# Refining a Minibinder Against a GyrI-like Protein

Target, a GyrI-like domain-containing protein from Actinomycetes: MTDGESGESGEFGEPGESGESGVEPVIVERGEQLYAFVHGSVRMDAFGVLADRLGELIGWLTAHGVAFAGAPFFRFNTVDLAGESDVEAGIPVVSRPEPEGDIRIGSLPSGRYATVVFTGHPDRLSGVAAALREWAAGEGLEWDMTETGGVERWGCRLESYRTDPRVEPDPEKWEIELAFRLAD

Starting minibinder, 69 residues: MSDEALFVLAAVLLFSWVRQGMTPAEIADRLAELIAAETNPDRRAVLEEIYQWYDDNYDELAARERARR

A model of the two together, with the target as the first chain:
């Protein structure tokens, strides 16, 4: 008998394991990550406002030789389903550019993140996020988040879009990562 | 413009519009507006390629949208 390297080693989708794709959550330790971003206060039905502004930032980064370090993402600083949420549309970068006073560079905090990769249309993300939160509660985990008056304030809550839509424009096939920072 | 920058442009535009619930017809209309105004040929080519996919798949996308409503 093999000692669990067959299906037994993947037993039951243990939390903290990396490398499994799909909807099984894992805890990932992440280092600090520089990113460039545009920032807005948007209703959950108005993300396009951020996209229009990000195009100019991408042009600037490219003109100044700044290399990208990963997939683009939305970072939710606050979540307010009844009103406007404080959202960043960002792109990880390899290095901080030499001083140009007009761009926004931030840092994604290091720490533990509860992470899940989902394939499918973004309209299902609220359910995916709810399932991730249920999973974390069952594991006794606490979020880097505070809630006041129906508004959640997150240390770092990310939706990262891993699929290149020039190659796969069909949103039913998109691979999206949720990564929500846990309390220290 | 680098290939990675064009990927990021396409990703942020498409993901944000789909994320906020724009219909395929609304997305195609928005792409047409951006194409008409875009002066950078690399950026315009990316927008045109995505627009072409929406146009090529119009009937299927419209059927999906009716089923979702």
């Amino acid at each position: 008998m093999t000692d669990g390297e067959s299906g037994e080693s993947g037993e039951f989708g243990e939390p903290g394991e990396s490398g499994e794709s799909g909807v099984e959550p894992v805890i990932v330790e992440r280092g600090e990550q520089l990113y460039a971003f545009v920032h807005g206060s948007v209703r959950m039905d108005a993300f396009g406002v951020l996209a229009d502004r990000l195009g100019e930032l991408i042009g600037w980064l490219t003109a100044h030789g700044v290399a990208f370090a990963g997939a683009p993402f939305f970072r939710f600083n606050t979540v307010d389903l009844a009103g406007e949420s404080d959202v960043e549309a960002g792109i990880p970068v390899v290095s901080r550019p030499e001083p140009e006073g007009d761009i926004r560079i931030g840092s994604l905090p290091s720490g533990r993140y509860a992470t899940v990769v989902f394939t499918g249309h973004p309209d299902r993300l609220s359910g995916v996020a709810a399932a991730l939160r249920e999973w974390a509660a069952g594991e006794g985990l606490e979020w880097d988040m505070t809630e006041t008056g129906g508004v959640e304030r997150w240390g770092c809550r990310l939706e990262s879009y891993r699929t290149d839509p020039r190659v796969e424009p069909d949103p039913e096939k998109w691979e999206i990562e949720l990564a929500f920072r846990l309390a220290d | 413009m680098s290939d990675e920058a064009l990927f990021v442009l396409a990703a942020v535009l498409l993901f944000s519009w789909v994320r906020q619930g724009m219909t395929p017809a609304e997305i195609a209309d928005r792409l047409a507006e951006l194409i008409a105004a875009e002066t950078n040929p690399d950026r315009r080519a990316v927008l045109e390629e995505i627009y072409q996919w929406y146009d090529d798949n119009y009937d299927e996308l419209a059927a999906r949208e009716r089923a979702r409503r």

The site on the target had a nonpolar core that included Phe47, Leu54, Ile58, Phe68, Pro72 and Ile91. It also held acidic residues, among them Glu159, and a proline-rich loop bearing Pro165, Arg166, Pro169 and Asp170. Helix 1 of the binder made most of the starting contacts, with others coming from helices 2 and 3.

All structures and binding changes described here were computed, not observed. Each mutant was made from, and compared with, the working design, meaning the best design up to that point.

## 1. E4S+S16D+Q20L+V46E

In the presence of E4S+S16D+Q20L+V46E, predicted binding was greatly diminished. In helix 1, the binder's Gln20 had hydrogen-bonded to the backbone of target Phe47 and Gly48, which a leucine side chain cannot do. Binder Asp16 placed a charge against that same phenylalanine, while Ser4 stayed on target Phe68. In helix 3, Glu46 gave up valine's contact with target Arg166. No single substitution could be blamed, and the starting design was retained.

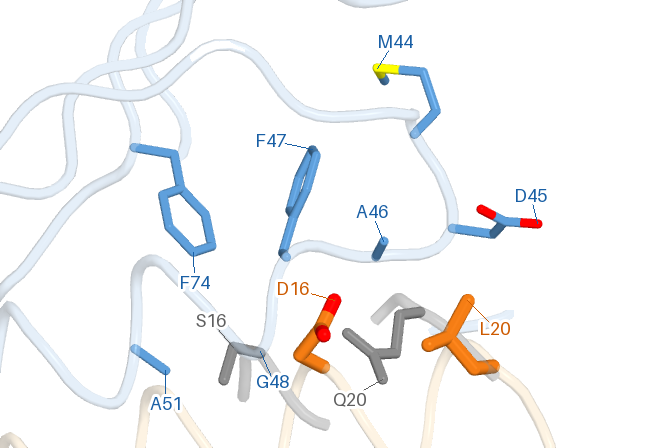
Q20L and S16D near target Asp45, Phe47 and Gly48, with old side chains in gray, new ones in orange and target residues in blue. In every panel, a dashed line is a polar contact in that particular model; the text counts only contacts that most of the models share.

## 2. L14F

In this model, L14F left the binder worse at binding the target. Leu14, in helix 1, had rested against target Pro165 and Trp174, whereas phenylalanine reached only the proline. Binder Phe7 and Ala11 also lost contact with Pro165, suggesting that the larger ring disturbed the seating of the helix. Leu14 was kept.

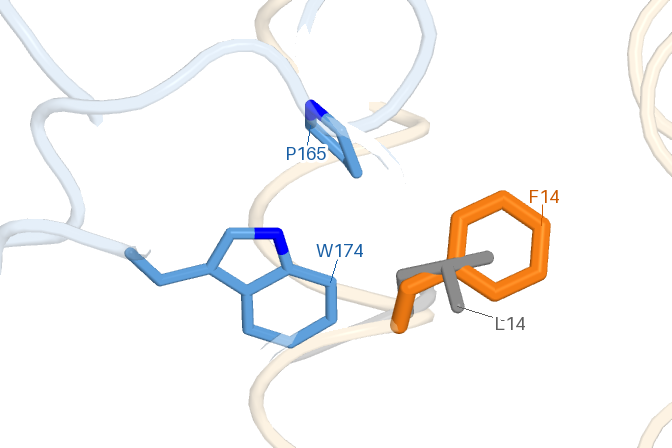
L14F beside target Pro165 and Trp174.

## 3. S16T

The computed outcome of S16T was no real change in binding. Threonine, with its extra methyl group, extended this helix 1 position's contacts from target Phe47 to Ala51 and Phe74 as well. However, binder Val12 lost target Pro72, and binder Arg19 lost target Leu125. The gains and losses may have cancelled, and Ser16 remained.

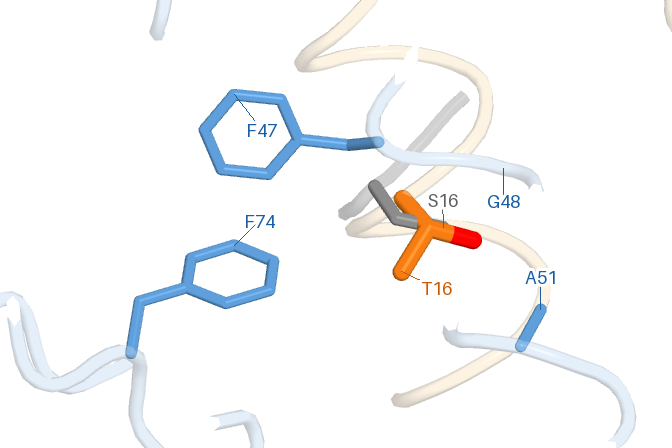
S16T among target Phe47, Ala51 and Phe74.

## 4. A5E

Per the model, A5E probably enhanced recognition of the target. Near the start of helix 1, Ala5 had touched target Phe68, and the longer glutamate lay against target Thr62 instead. A threonine hydroxyl is a plausible partner for a carboxylate, although the contacts alone did not clearly explain the gain. A5E entered the working design.

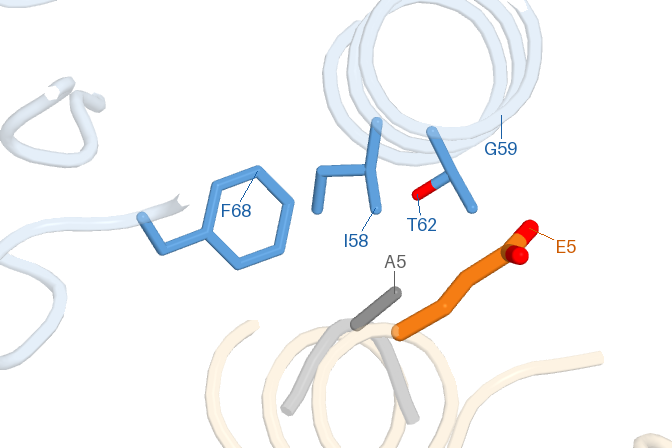
A5E near target Ile58, Thr62 and Phe68.

## 5. V8L

When V8L was applied to the binder, predicted binding went up. Val8 of helix 1 had sat among target Ile58, Phe68 and Ile91. Leucine preserved these contacts and also reached target Pro72, so its additional carbon probably filled this hydrophobic pocket more completely. V8L was carried forward alongside A5E.

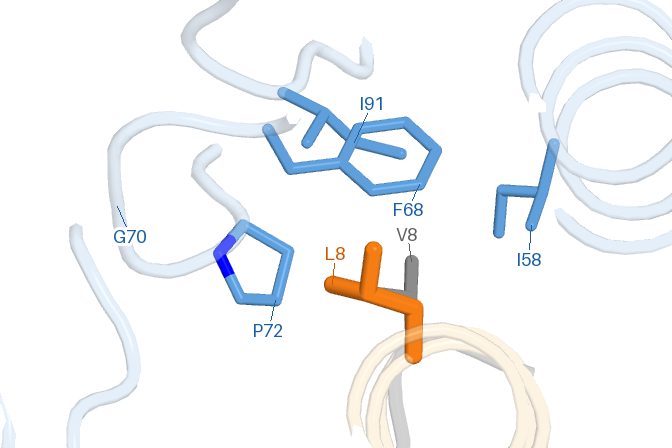
V8L among target Ile58, Phe68, Pro72 and Ile91.

## 6. Q20D

Once Q20D was made, the binder was predicted to grip the target more loosely than the working design did. At the end of helix 1, aspartate kept glutamine's hydrogen bonds to the backbone of target Phe47 and Gly48 and added one to target Ala46, so local contacts did not explain the loss. The cost may have arisen elsewhere: binder Leu8 lost target Pro72, and binder Phe7 and Ala11 lost target Pro165. Gln20 stayed.

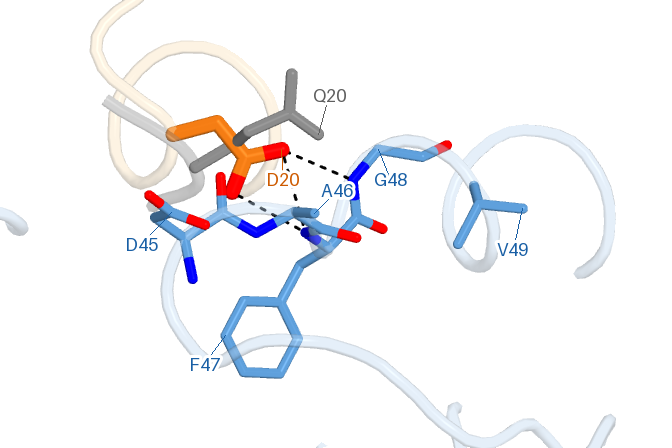
Q20D beside target Ala46, Phe47 and Gly48.

## 7. R19A

With R19A present, modelled binding fell sharply. Arg19, in helix 1, had formed a salt bridge with target Glu159 while lying against target Phe47 and Phe74. Alanine lost these interactions and only grazed target Pro122 and Tyr161. The position evidently benefited from a long side chain that could cross nonpolar surface and deliver a positive charge. The substitution was discarded.

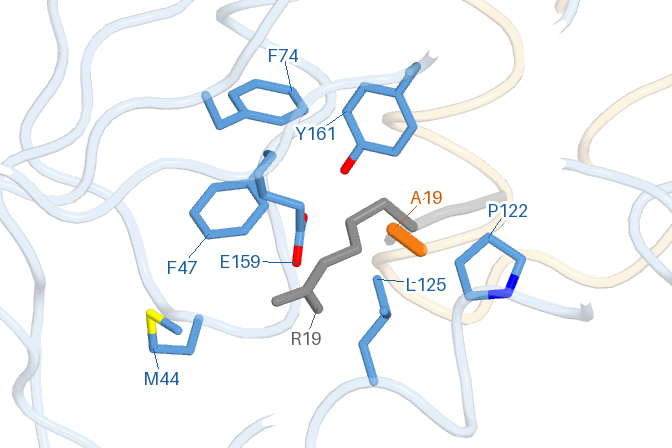
R19A with target Phe47, Phe74, Glu159 and Tyr161.

## 8. R64V

In this model, R64V made the design a poorer binder. Arg64 of helix 3 had paired with target Asp170, whereas valine scarcely reached that residue or the adjacent Pro171. The likely problem was the loss of a salt bridge with nothing substantial to replace it. The working design was unchanged.

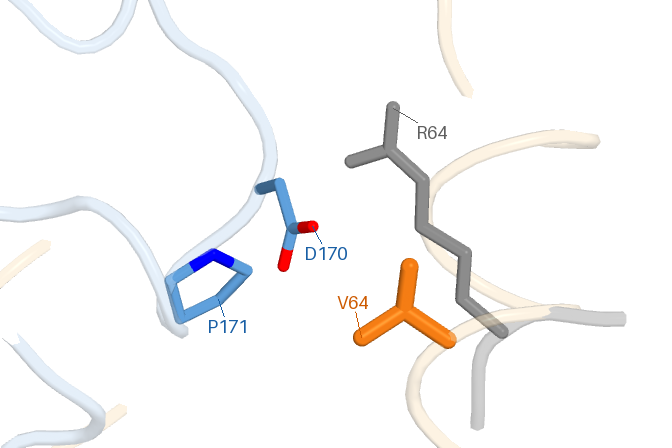
R64V near target Asp170 and Pro171, with the old binder superimposed on the new pose.

## 9. V12W

The predicted outcome of V12W was a large loss of binding. Val12, midway along helix 1, had contacted target Leu54 and Ile58. Tryptophan also reached target Leu57, Pro72, Ala89, Gly90, Ile91 and Tyr161, but binder Leu8 lost Ile91, and binder Phe7 and Ala11 lost target Pro165. The bulky indole probably won its contacts by displacing its neighbors, and it was rejected.

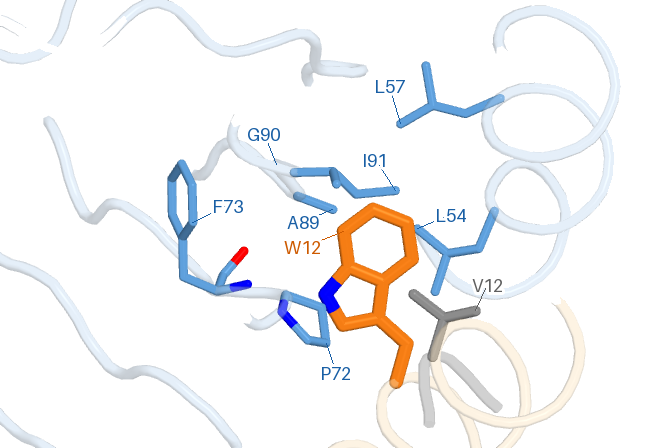
V12W among target Leu54, Leu57, Pro72 and Ile91.

## 10. V12L

Per the model, V12L probably impaired recognition of the target. Leucine kept target Leu54 but exchanged Ile58 for Pro72, Phe74 and Tyr161. Elsewhere on helix 1, contacts with target Pro165 and Trp174 were lost. Even a modest enlargement here seemed to unsettle the helix, so Val12 was retained.

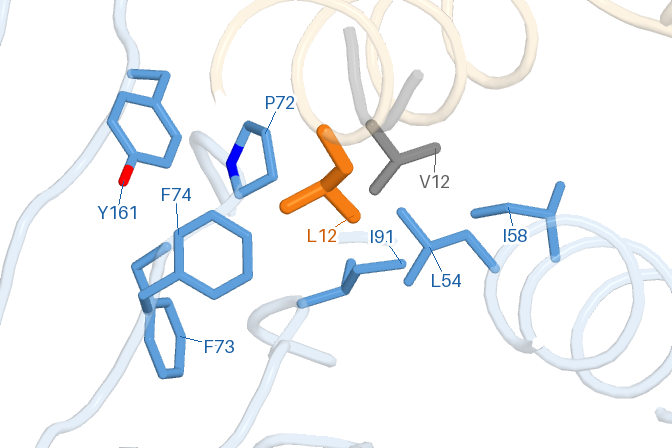
V12L among target Leu54, Pro72, Phe74 and Tyr161.

## 11. W53M

When W53M was applied, computed binding went down. Trp53, in helix 3, had covered target Pro169 and Asp170, while methionine touched target Arg166 and Pro169. Binder Asn57 and Leu61 also came to meet Pro169, but a flexible chain was perhaps a poor replacement for a broad ring against this loop. Trp53 was kept.

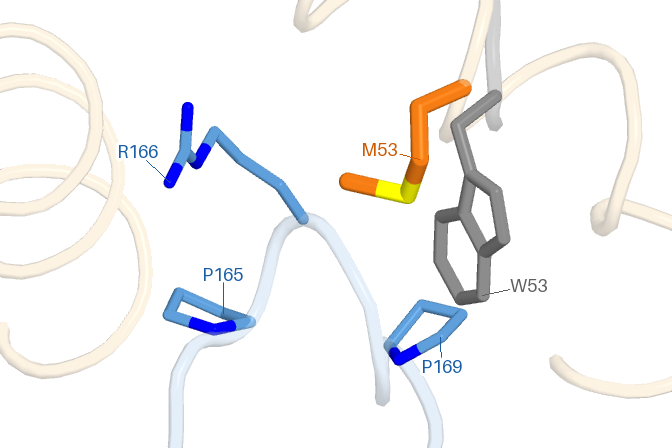
W53M near target Pro165, Arg166 and Pro169, with the old binder superimposed on the new pose.

## 12. L14F+S16R+V18I+R64E

Once L14F+S16R+V18I+R64E was introduced, the expected grip on the target became far looser. The mutant could not be placed reliably, so its contacts were unknown. In helix 1, Leu14 and Val18 had both touched target Trp174, and Ser16 had lain near target Phe47. In helix 3, Glu64 reversed the charge that had paired with target Asp170. Repulsion or crowding may have contributed, and L14F had already been unfavorable alone. None was carried forward.

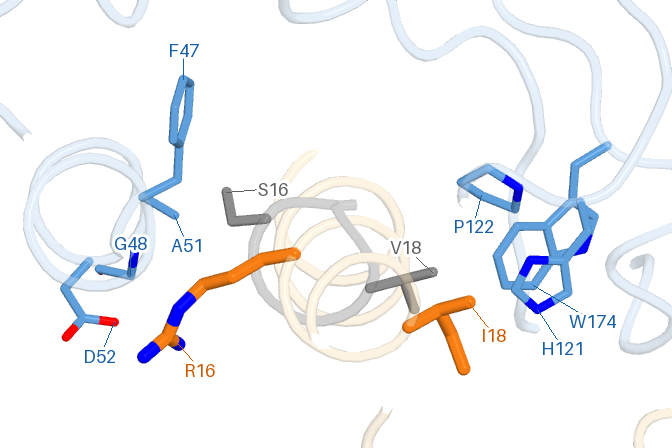
V18I and S16R with target Phe47, Asp52, His121 and Trp174.

## 13. A11G+Q20I+R64K+R68L

In the presence of A11G+Q20I+R64K+R68L, predicted binding was much weaker. In helix 1, Gly11 nearly lost alanine's contact with target Pro165, and Ile20 forfeited the hydrogen bonds to the target backbone. In helix 3, Lys64 did not maintain the salt bridge to target Asp170, and Leu68 lost those to target Asp123 and Glu172. These losses probably accumulated, though their shares could not be separated. The mutant was set aside.

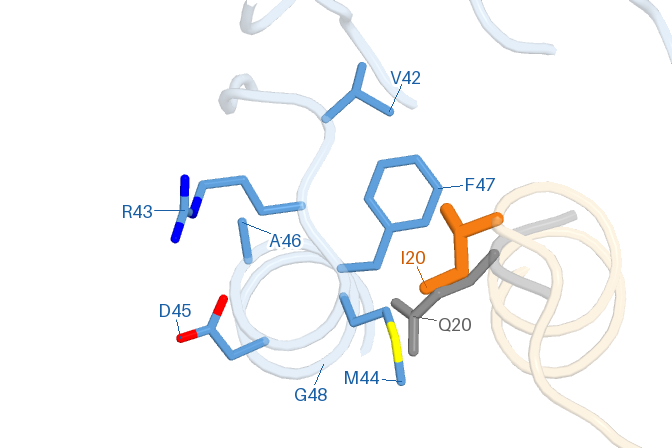
Q20I near target Met44, Phe47 and Gly48.

## 14. R69E

In this model, R69E left the binder no better or worse at binding the target. Neither arginine nor glutamate engaged the target consistently from the binder's C-terminal tail, which probably explained why a charge reversal mattered so little. Arg69 remained.

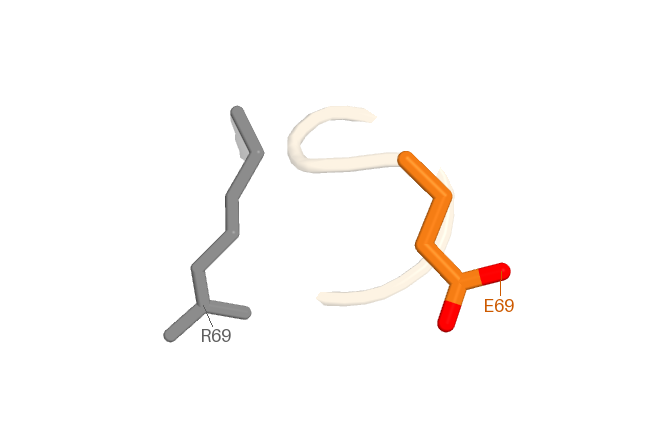
R69E with the old binder superimposed on the new pose and no target residue near enough to draw.

## 15. F15N+R19K+V46M+R64Y

The computed outcome of F15N+R19K+V46M+R64Y was a gain in binding. In helix 1, Asn15 kept phenylalanine's contacts with target Tyr161 and Trp174 but not Pro72 or Pro165. Binder Lys19 preserved the salt bridge to target Glu159 and lay along target Phe47, Pro122 and Leu125.

In helix 3, Met46 reached target Ile58, where valine had touched target Arg166. Binder Tyr64 replaced a salt bridge with contact across target Pro169, Asp170 and Pro171, consistent with the tendency of aromatic rings to stack on prolines. No one substitution could be credited, and all four joined the working design.

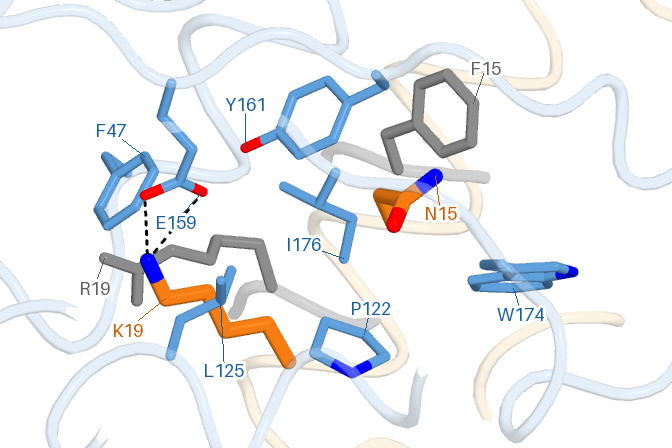
R19K and F15N among target Phe47, Glu159, Tyr161 and Trp174.

## 16. F7Y

Per the model, F7Y probably left recognition of the target intact. Like phenylalanine, tyrosine at this helix 1 position lay against target Pro72, Arg162, Thr163 and Asp164. It added a hydrogen bond to the backbone of target Tyr161, which may merely have repaid the cost of removing the hydroxyl from water. Phe7 was retained.

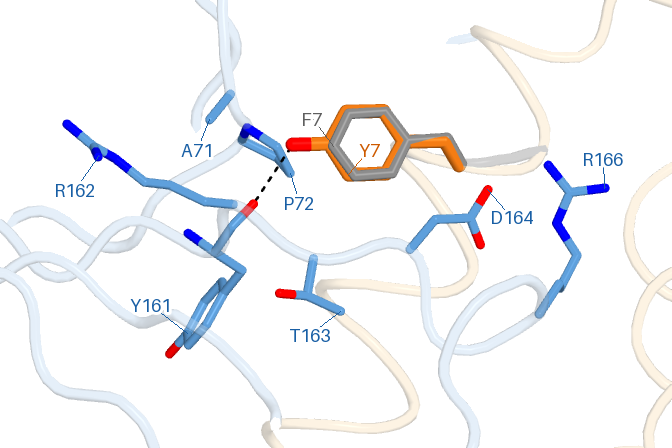
F7Y near target Pro72, Tyr161, Arg162 and Asp164.

## 17. V18Y

When V18Y was applied, predicted binding stayed essentially flat. Val18, late in helix 1, had touched target His121, Pro122 and Trp174, and tyrosine added target Pro171. There was apparently room for a ring but little to gain from it, and Val18 stayed.

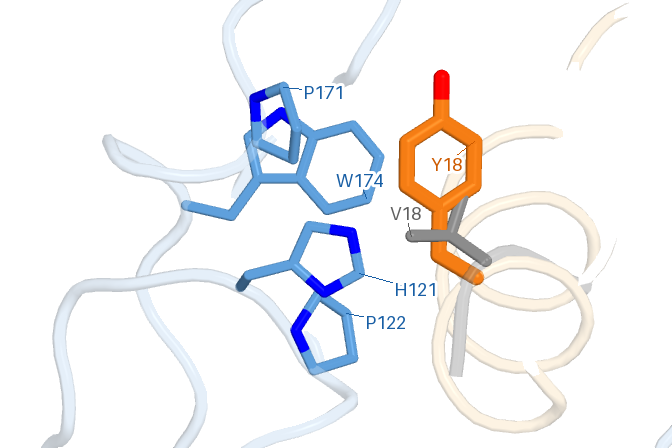
V18Y beside target His121, Pro122, Pro171 and Trp174.

## 18. Q20D

Once Q20D was made in the updated working design, the predicted grip was about as tight as before. Aspartate again preserved the hydrogen bonds to the backbone of target Phe47 and Gly48. Unlike in mutant 6, binder Leu8 kept target Pro72, and binder Phe7 and Ala11 had no Pro165 contacts left to lose. The effect of the substitution thus seemed to depend on its background. Gln20 was kept.

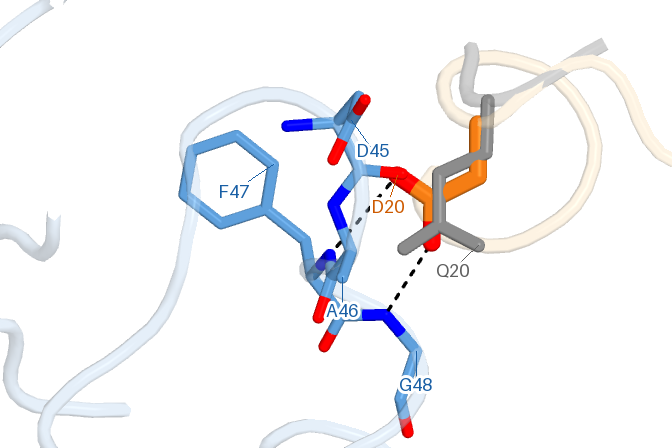
Q20D beside target Asp45, Ala46, Phe47 and Gly48.

## The final design

Mutant 15 was the best overall. It carried A5E+V8L+F15N+R19K+V46M+R64Y and was predicted to bind far better than the starting design, with a confidently modelled interface.

Final sequence: MSDEELFLLAAVLLNSWVKQGMTPAEIADRLAELIAAETNPDRRAMLEEIYQWYDDNYDELAAYERARR

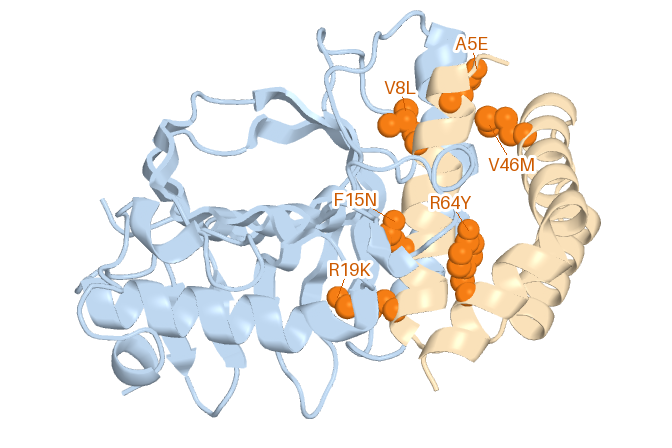
The final complex, with the target in pale blue, the binder in pale orange and side chains that differ from the start as orange spheres.

## What the predictions favored

Helix 1 carried most of the interface, and the predictions favored nonpolar side chains sized to their pockets: leucine at binder position 8, among target Ile58, Phe68, Pro72 and Ile91, a small valine at 12, and leucine at 14. Among the binder's polar positions, they favored glutamate at 5, near target Thr62, and a long, positive side chain at 19 for target Glu159. Binder position 20 appeared to suit a residue able to hydrogen-bond to the target backbone, with glutamine more dependable than aspartate.

On helix 3, the predictions favored tryptophan at 53 and a side chain at 64 that engaged the target loop around Asp170, as arginine and tyrosine did. The binder's Asn15, Lys19, Met46 and Tyr64 were supported only as a group.

The changes to avoid, by these predictions, were extra bulk at binder positions 12 and 14, short nonpolar residues at 19 and 64, and the removal of several polar anchors at once. Added contacts did not reliably improve predicted binding, particularly when neighboring residues lost theirs.